Scientist: The target is 8-oxo-dGTP diphosphatase from Bacteroidales: MIHYNVVAAVVCHNGKYLCMQKGKTKFEYTSYKWEFPGGKIEPGETPQQALARELMEEMEYPVEVGEELVTVNHEYPDFSITMTAFLCTPKAEADGFKRREHADSKWCSQEELKGLDWAAADVDVVRILL

The starting binder is a nanobody, numbered sequentially: EVQLVESGGGLVQAGGFLRLSCELRGSTSSPLSMAWFRQAPGKEREFVAGMDPLGRKTEFVKGRFTISRDNAKSTVYLQMSSLKPEDTAIYFCARSLIVIVNGERSTIYYWGRGTQVTVSS

Predicted starting complex, target first:
Amino acid sequence: MIHYNVVAAVVCHNGKYLCMQKGKTKFEYTSYKWEFPGGKIEPGETPQQALARELMEEMEYPVEVGEELVTVNHEYPDFSITMTAFLCTPKAEADGFKRREHADSKWCSQEELKGLDWAAADVDVVRILL
Amino acid sequence: EVQLVESGGGLVQAGGFLRLSCELRGSTSSPLSMAWFRQAPGKEREFVAGMDPLGRKTEFVKGRFTISRDNAKSTVYLQMSSLKPEDTAIYFCARSLIVIVNGERSTIYYWGRGTQVTVSS
Repeated sequence: MIHYNVVAAVVCHNGKYLCMQKGKTKFEYTSYKWEFPGGKIEPGETPQQALARELMEEMEYPVEVGEELVTVNHEYPDFSITMTAFLCTPKAEADGFKRREHADSKWCSQEELKGLDWAAADVDVVRILL
Repeated sequence: EVQLVESGGGLVQAGGFLRLSCELRGSTSSPLSMAWFRQAPGKEREFVAGMDPLGRKTEFVKGRFTISRDNAKSTVYLQMSSLKPEDTAIYFCARSLIVIVNGERSTIYYWGRGTQVTVSS
């Protein structure tokens, strides 16, 4: 089974968290699910470097990467991940990101997080925020 | 290298007050998930209070022990009041990381040396 090391950004601004909806993916169980944005760590990167790079590539969104919130080990039917989630803050306008690959976005209060259809691994990150 | 340095322990009479400090030294971002534990002679180490990166508190000795944090000094505190002889213990500061495996939460702790608190009758 293929294993990926990934990072996720929990971007916080004015007491709300940036949530991103995936578009169609290869697998039904991740298609259109909600996530905290991020991606794979590439060889030679620190997790913080990977996170900043991924947000710039996917969203053109500069963030300050803060401390680790949680590490989630999750096994999907076709692959597994170790996902490290970091608390982040915007370096520029909070709404200044582009949605290059995401179908939707939403700033959620703590309570509103419960109402989204999260990707399975991201459910565990949401639980830390509640 | 990241280090946890506790201070503020000592001998105090019952009913007294102490403030324990735990300074996080080294190159790290602040704030962090921090906790206080204690271990009395012949007993297992037990959780006392904690604070997560969002600043949310969990305090098991309600009404008497309060956790707080000074981000500028990278320091977490345990304010102890109305001390009783049964509070006598070594108090440990810990940095914590939360790991979730298939929905099961566990916590990895990185411990300080501890500081002795002795409460006399």

Colleague: All structures and binding outcomes here are computed predictions, with no assay behind them.

Scientist: Does changing the binder's Leu54 to Ile, Arg56 to Val, Ile100 to Glu and Gly103 to Lys compromise binding relative to the starting design, our reference?

Colleague: Yes, severely: predicted binding collapses, leaving no reliable pose. In the reference, Leu54 rests against the target's Leu87 and Leu129, and Ile100 against its Val70, Asp124 and Ile128. Glutamate may suit that greasy, partly acidic patch poorly, but no substitution is isolated.

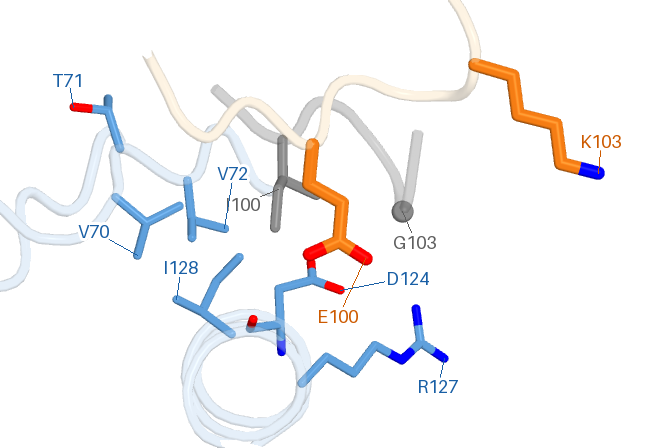
Ile100 to Glu and Gly103 to Lys overlaid on the reference pose near target Val70, Asp124 and Ile128, with old side chains gray, new ones orange and target residues blue. Each close-up shows one of several predicted models, with close polar atoms joined by dashes; the text follows the consensus of the predictions, so the two can differ.

Scientist: Is Pro53 to Ser an improvement?

Colleague: No, predicted binding is about level, so the reference stays. Proline in this CDR2 position packs against the target's Glu67 and Leu69, which serine only grazes, and binder Arg56 loses two hydrogen bonds. New contacts may compensate: binder Leu54 reaches target Leu69, and binder Arg69 forms a salt bridge with Glu67.

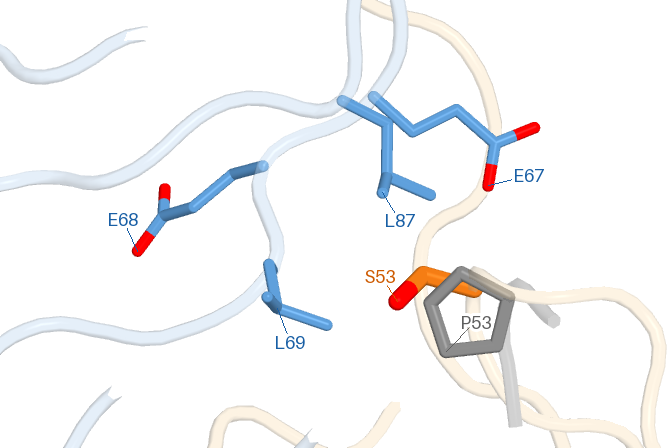
Pro53 to Ser beside target Glu67 and Leu69.

Scientist: Do Pro53 to His, Ile98 to Leu, Val101 to His and Gly103 to Tyr make the binder stickier?

Colleague: No, far less sticky in the prediction, with no credible pose. In the reference, CDR3's Ile98 packs against the target's Val70 and Ile128, and Val101 against its Asn73. Three new aromatic rings might crowd the interface, though blame can't be assigned.

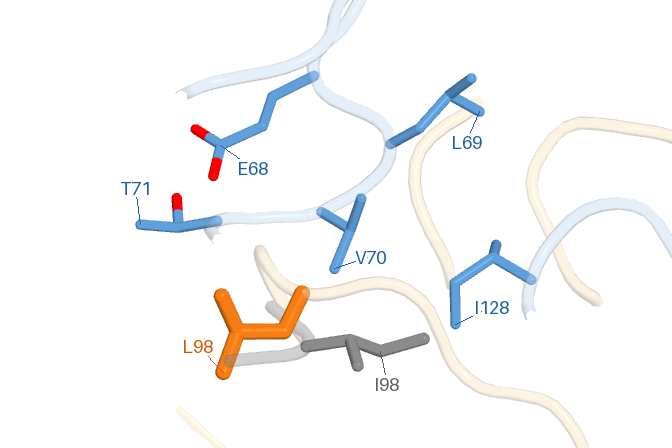
Ile98 to Leu overlaid on the reference pose near target Val70, Thr71 and Ile128.

Scientist: With Leu32 to Arg and Ile100 to Asn, does binding match, exceed or fall short of the reference?

Colleague: It is predicted to fall far short, without a dependable pose. CDR1's Leu32 originally contacts target Glu67. Ile100 supplies packing, plus backbone hydrogen bonds to the target strand at Thr71 and Asn73. Polar asparagine may be a poor replacement, but the arginine could also be responsible.

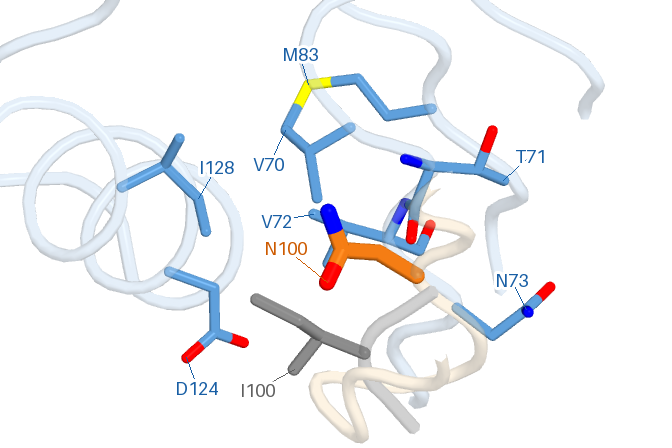
Ile100 to Asn overlaid on the reference pose near target Val70, Asp124 and Ile128.

Scientist: Is Arg56 to His a help, a hindrance or neither?

Colleague: A predicted hindrance. This CDR2 arginine hydrogen-bonds to the backbone of target Ile128, Leu129 and Leu130, where a helix ends. Histidine makes no lasting contact, probably because it lacks arginine's reach and multiple donors.

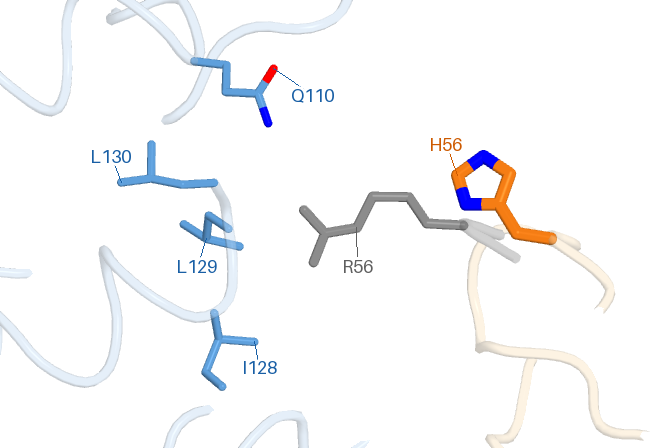
Arg56 to His near target Ile128, Leu129 and Leu130.

Scientist: Do Leu54 to Met, Arg56 to Phe, Ile98 to Thr and Ile100 to Asn compromise binding?

Colleague: Yes, heavily, by the prediction, and no trustworthy pose emerges. Both isoleucines covering the target's Val70 and Ile128 turn polar, while the arginine's hydrogen-bond donors disappear. Either loss could matter, as could the methionine.

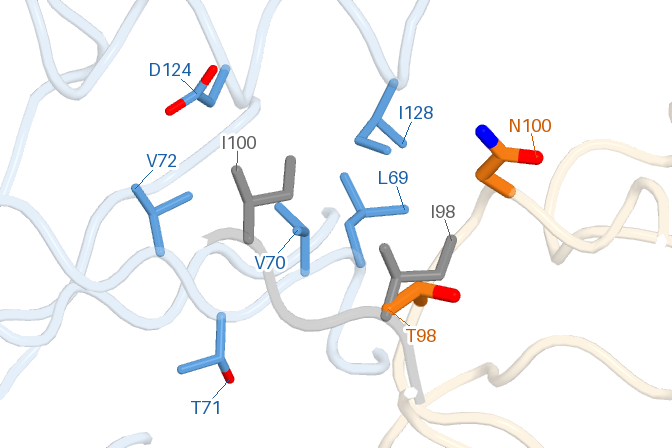
Ile100 to Asn and Ile98 to Thr overlaid on the reference pose near target Val70 and Ile128.

Scientist: Does the variant with Ser33 to Glu and Arg105 to Ile improve binding?

Colleague: No, it is a large predicted regression, with no settled pose. Ser33 only brushes target Glu67, and Arg105 target Ile128, so lost contacts explain little. The new glutamate might be repelled by Glu67.

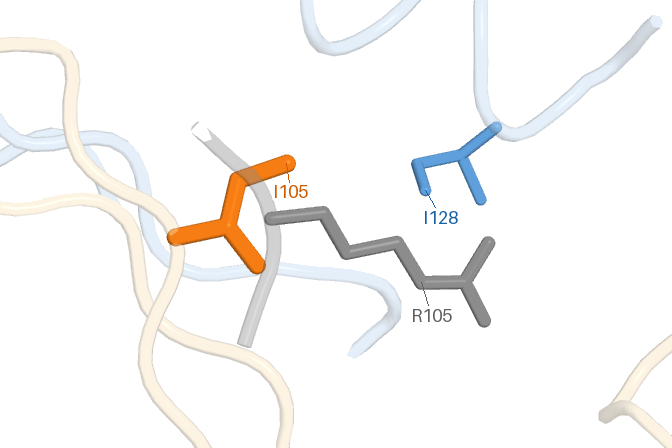
Arg105 to Ile overlaid on the reference pose near target Ile128.

Scientist: Does Val101 to Leu make it stickier?

Colleague: No, it is modelled as much less sticky, with no reliable pose. Valine lies against target Asn73. A larger nonpolar group may sit badly beside that amide, though the contacts don't explain so large a drop.

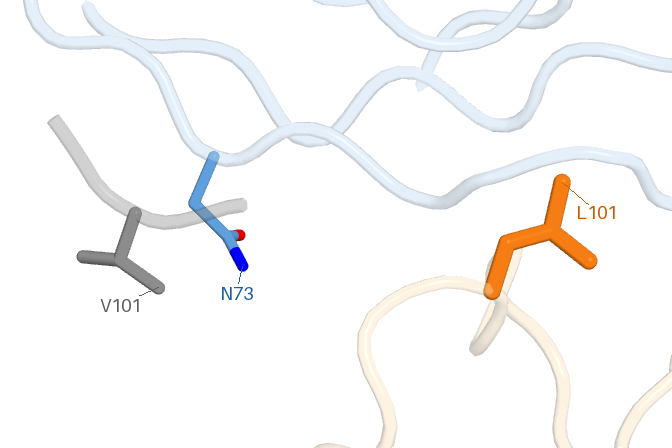
Val101 to Leu overlaid on the reference pose beside target Asn73.

Scientist: Where does Arg56 to Phe alone stand against the reference?

Colleague: Far short in predicted binding, and its placement is uncertain. Phenylalanine's ring cannot replace arginine's hydrogen bonds to the target's helix end. As with histidine, losing a long, positive donor seems costly.

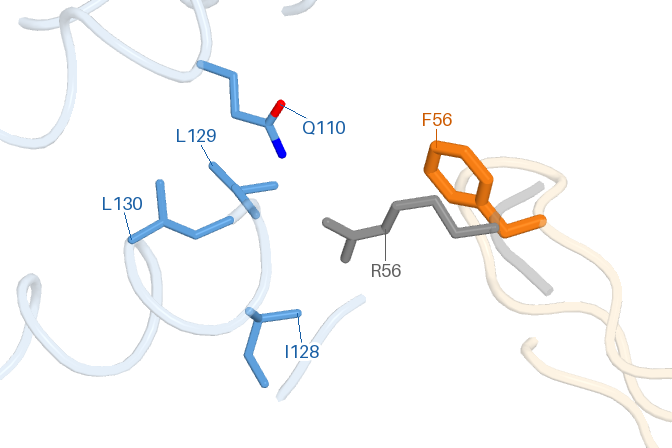
Arg56 to Phe near target Ile128, Leu129 and Leu130.

Scientist: What is your verdict on Pro31 to Ile, Leu32 to Ser, Ile98 to Leu and Arg105 to Ser?

Colleague: Neither help nor hindrance in the prediction, so the starting design remains the reference. Leu98 preserves the packing on target Val70 and Ile128 and the backbone bond to Thr71. Ser32 gives up leucine's hold on target Glu67, perhaps offset by a new salt bridge from binder Arg69. Positions 31 and 105 make little contact before or after.

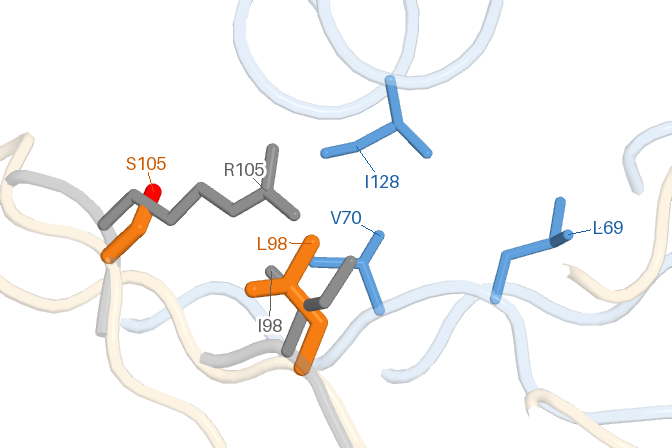
Ile98 to Leu and Arg105 to Ser near target Val70 and Ile128.

Scientist: Does Leu97 to Glu compromise binding?

Colleague: Yes, predicted binding drops sharply, and no convincing pose remains. This CDR3 leucine packs against target Glu68, so the substitution probably forces two negative charges together.

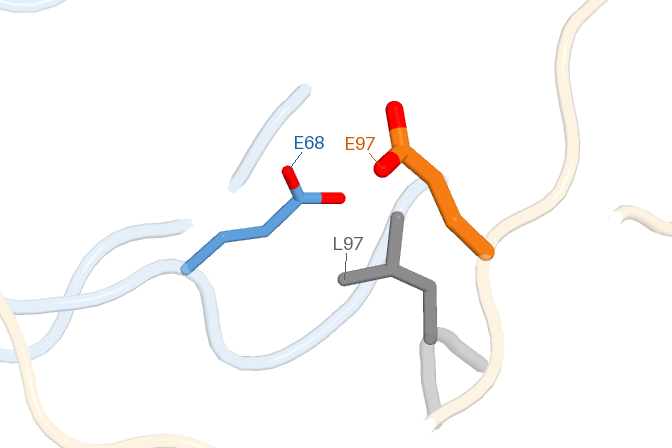
Leu97 to Glu overlaid on the reference pose beside target Glu68.

Scientist: Is Val101 to Asn an improvement?

Colleague: Yes, a predicted improvement, and it becomes the reference. Valine merely packs against target Asn73, whereas asparagine hydrogen-bonds to it. Asparagine is close to leucine in size, so their opposite outcomes suggest that polarity matters here.

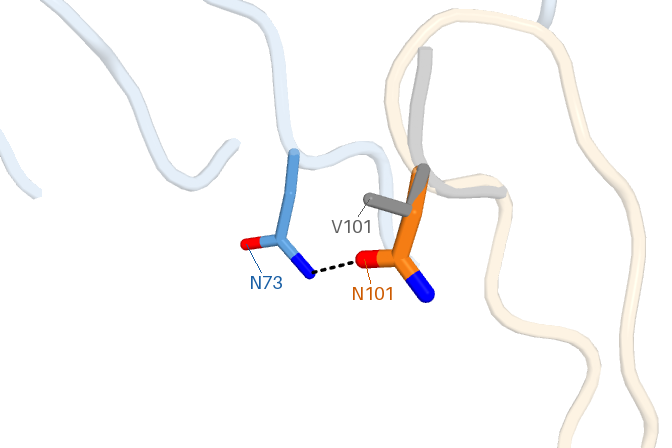
Val101 to Asn beside target Asn73.

Scientist: Do Ser33 to Gly, Pro53 to Val, Ser96 to Pro and Val99 to Ile make it stickier?

Colleague: Yes, stickier as modelled, and all four enter the reference. Gly33 gains a backbone hydrogen bond to target Glu67, and position 53 shifts its packing from target Leu69 to Glu67. Binder Ser29 also packs on Glu67, and binder Arg95 forms a salt bridge with it. Position 96 still makes no stable contact, and 99 still skims target Thr71 and Asn73. Engaging Glu67 may explain the gain, but no single substitution earns the credit.

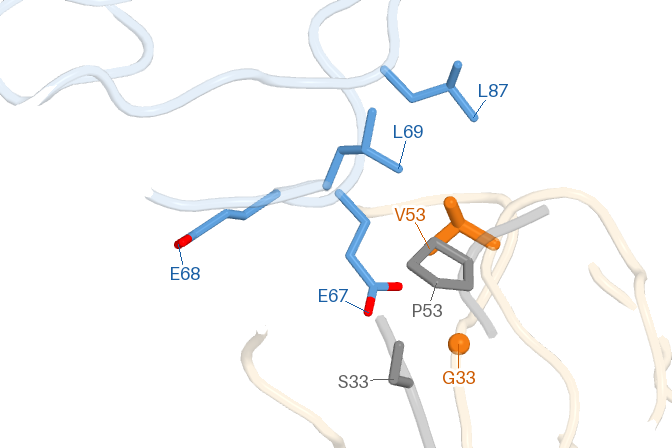
Pro53 to Val and Ser33 to Gly near target Glu67 and Leu69.

Scientist: How does the variant with Ser29 to Gly and Leu97 to Arg compare with that reference?

Colleague: It exceeds it in predicted binding, and both substitutions carry forward. Leu97 by now only grazes target Glu68, whereas arginine packs against it, forms a salt bridge and hydrogen-bonds to target Thr71. Gly29 loses serine's contact with Glu67. Charge pairing is the likely benefit, consistent with glutamate's poor showing at 97, though the arginine isn't tested alone.

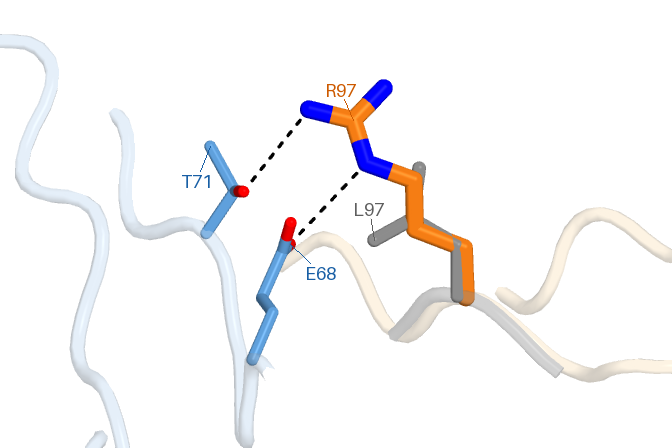
Leu97 to Arg beside target Glu68 and Thr71.

Scientist: Do Leu54 to Thr and Ile99 to Val help, hinder or neither?

Colleague: They greatly hinder predicted binding, so the reference stays. Thr54 keeps target Leu129 but loses Leu87, and binder Val53 lets go of Glu67 while binder Leu32 picks it up. Position 99's faint contacts are unchanged, so the smaller, more polar threonine is the likelier cause.

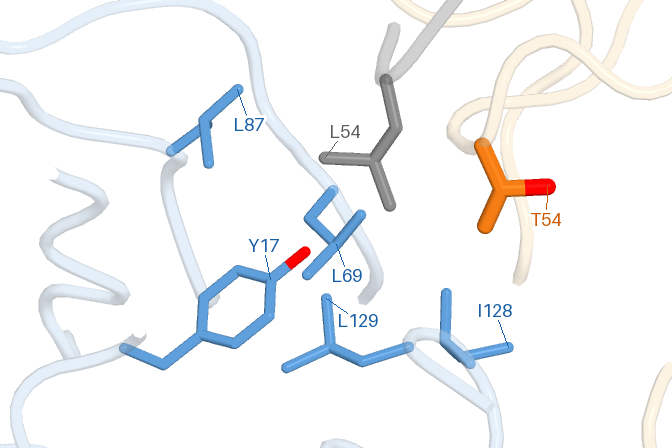
Leu54 to Thr near target Leu87 and Leu129.

Scientist: Which design is best overall?

Colleague: The one carrying Gly29, Gly33, Val53, Pro96, Arg97, Ile99 and Asn101. Its predicted binding is far better than the starting design's, with a confidently modelled interface: EVQLVESGGGLVQAGGFLRLSCELRGSTGSPLGMAWFRQAPGKEREFVAGMDVLGRKTEFVKGRFTISRDNAKSTVYLQMSSLKPEDTAIYFCARPRIIINNGERSTIYYWGRGTQVTVSS

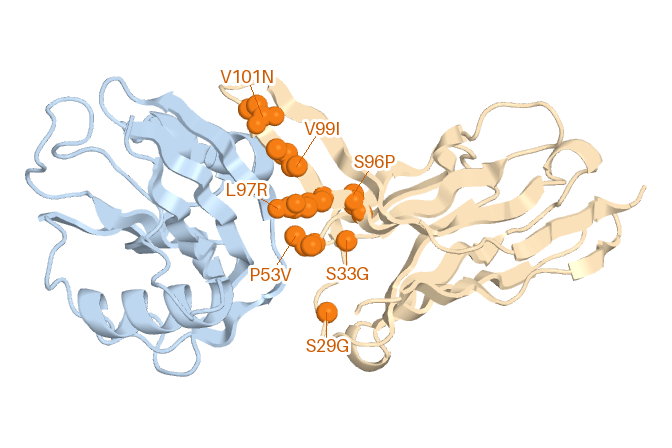
The final complex, with the target pale blue, the binder pale orange and the substituted side chains as orange spheres.

Scientist: What does this target want from a binder?

Colleague: The predictions favor a CDR3 that pairs its backbone, through positions 98, 100 and 102, with the target strand at Thr71 and Asn73. Hydrophobic side chains cover the nonpolar patches: isoleucine or leucine at 98 and isoleucine at 100 over the target's Val70 and Ile128, and leucine at 54 over its Leu87 and Leu129.

Around these, they favor binder Arg56 at the helix end, Arg95 and Arg97 opposite the target's Glu67 and Glu68, and Asn101 opposite its Asn73. They argue against glutamate at 97, leucine at 101 and histidine or phenylalanine at 56. Polar replacements at 54, 98 and 100 also look unfavorable, though that evidence comes only from combined substitutions.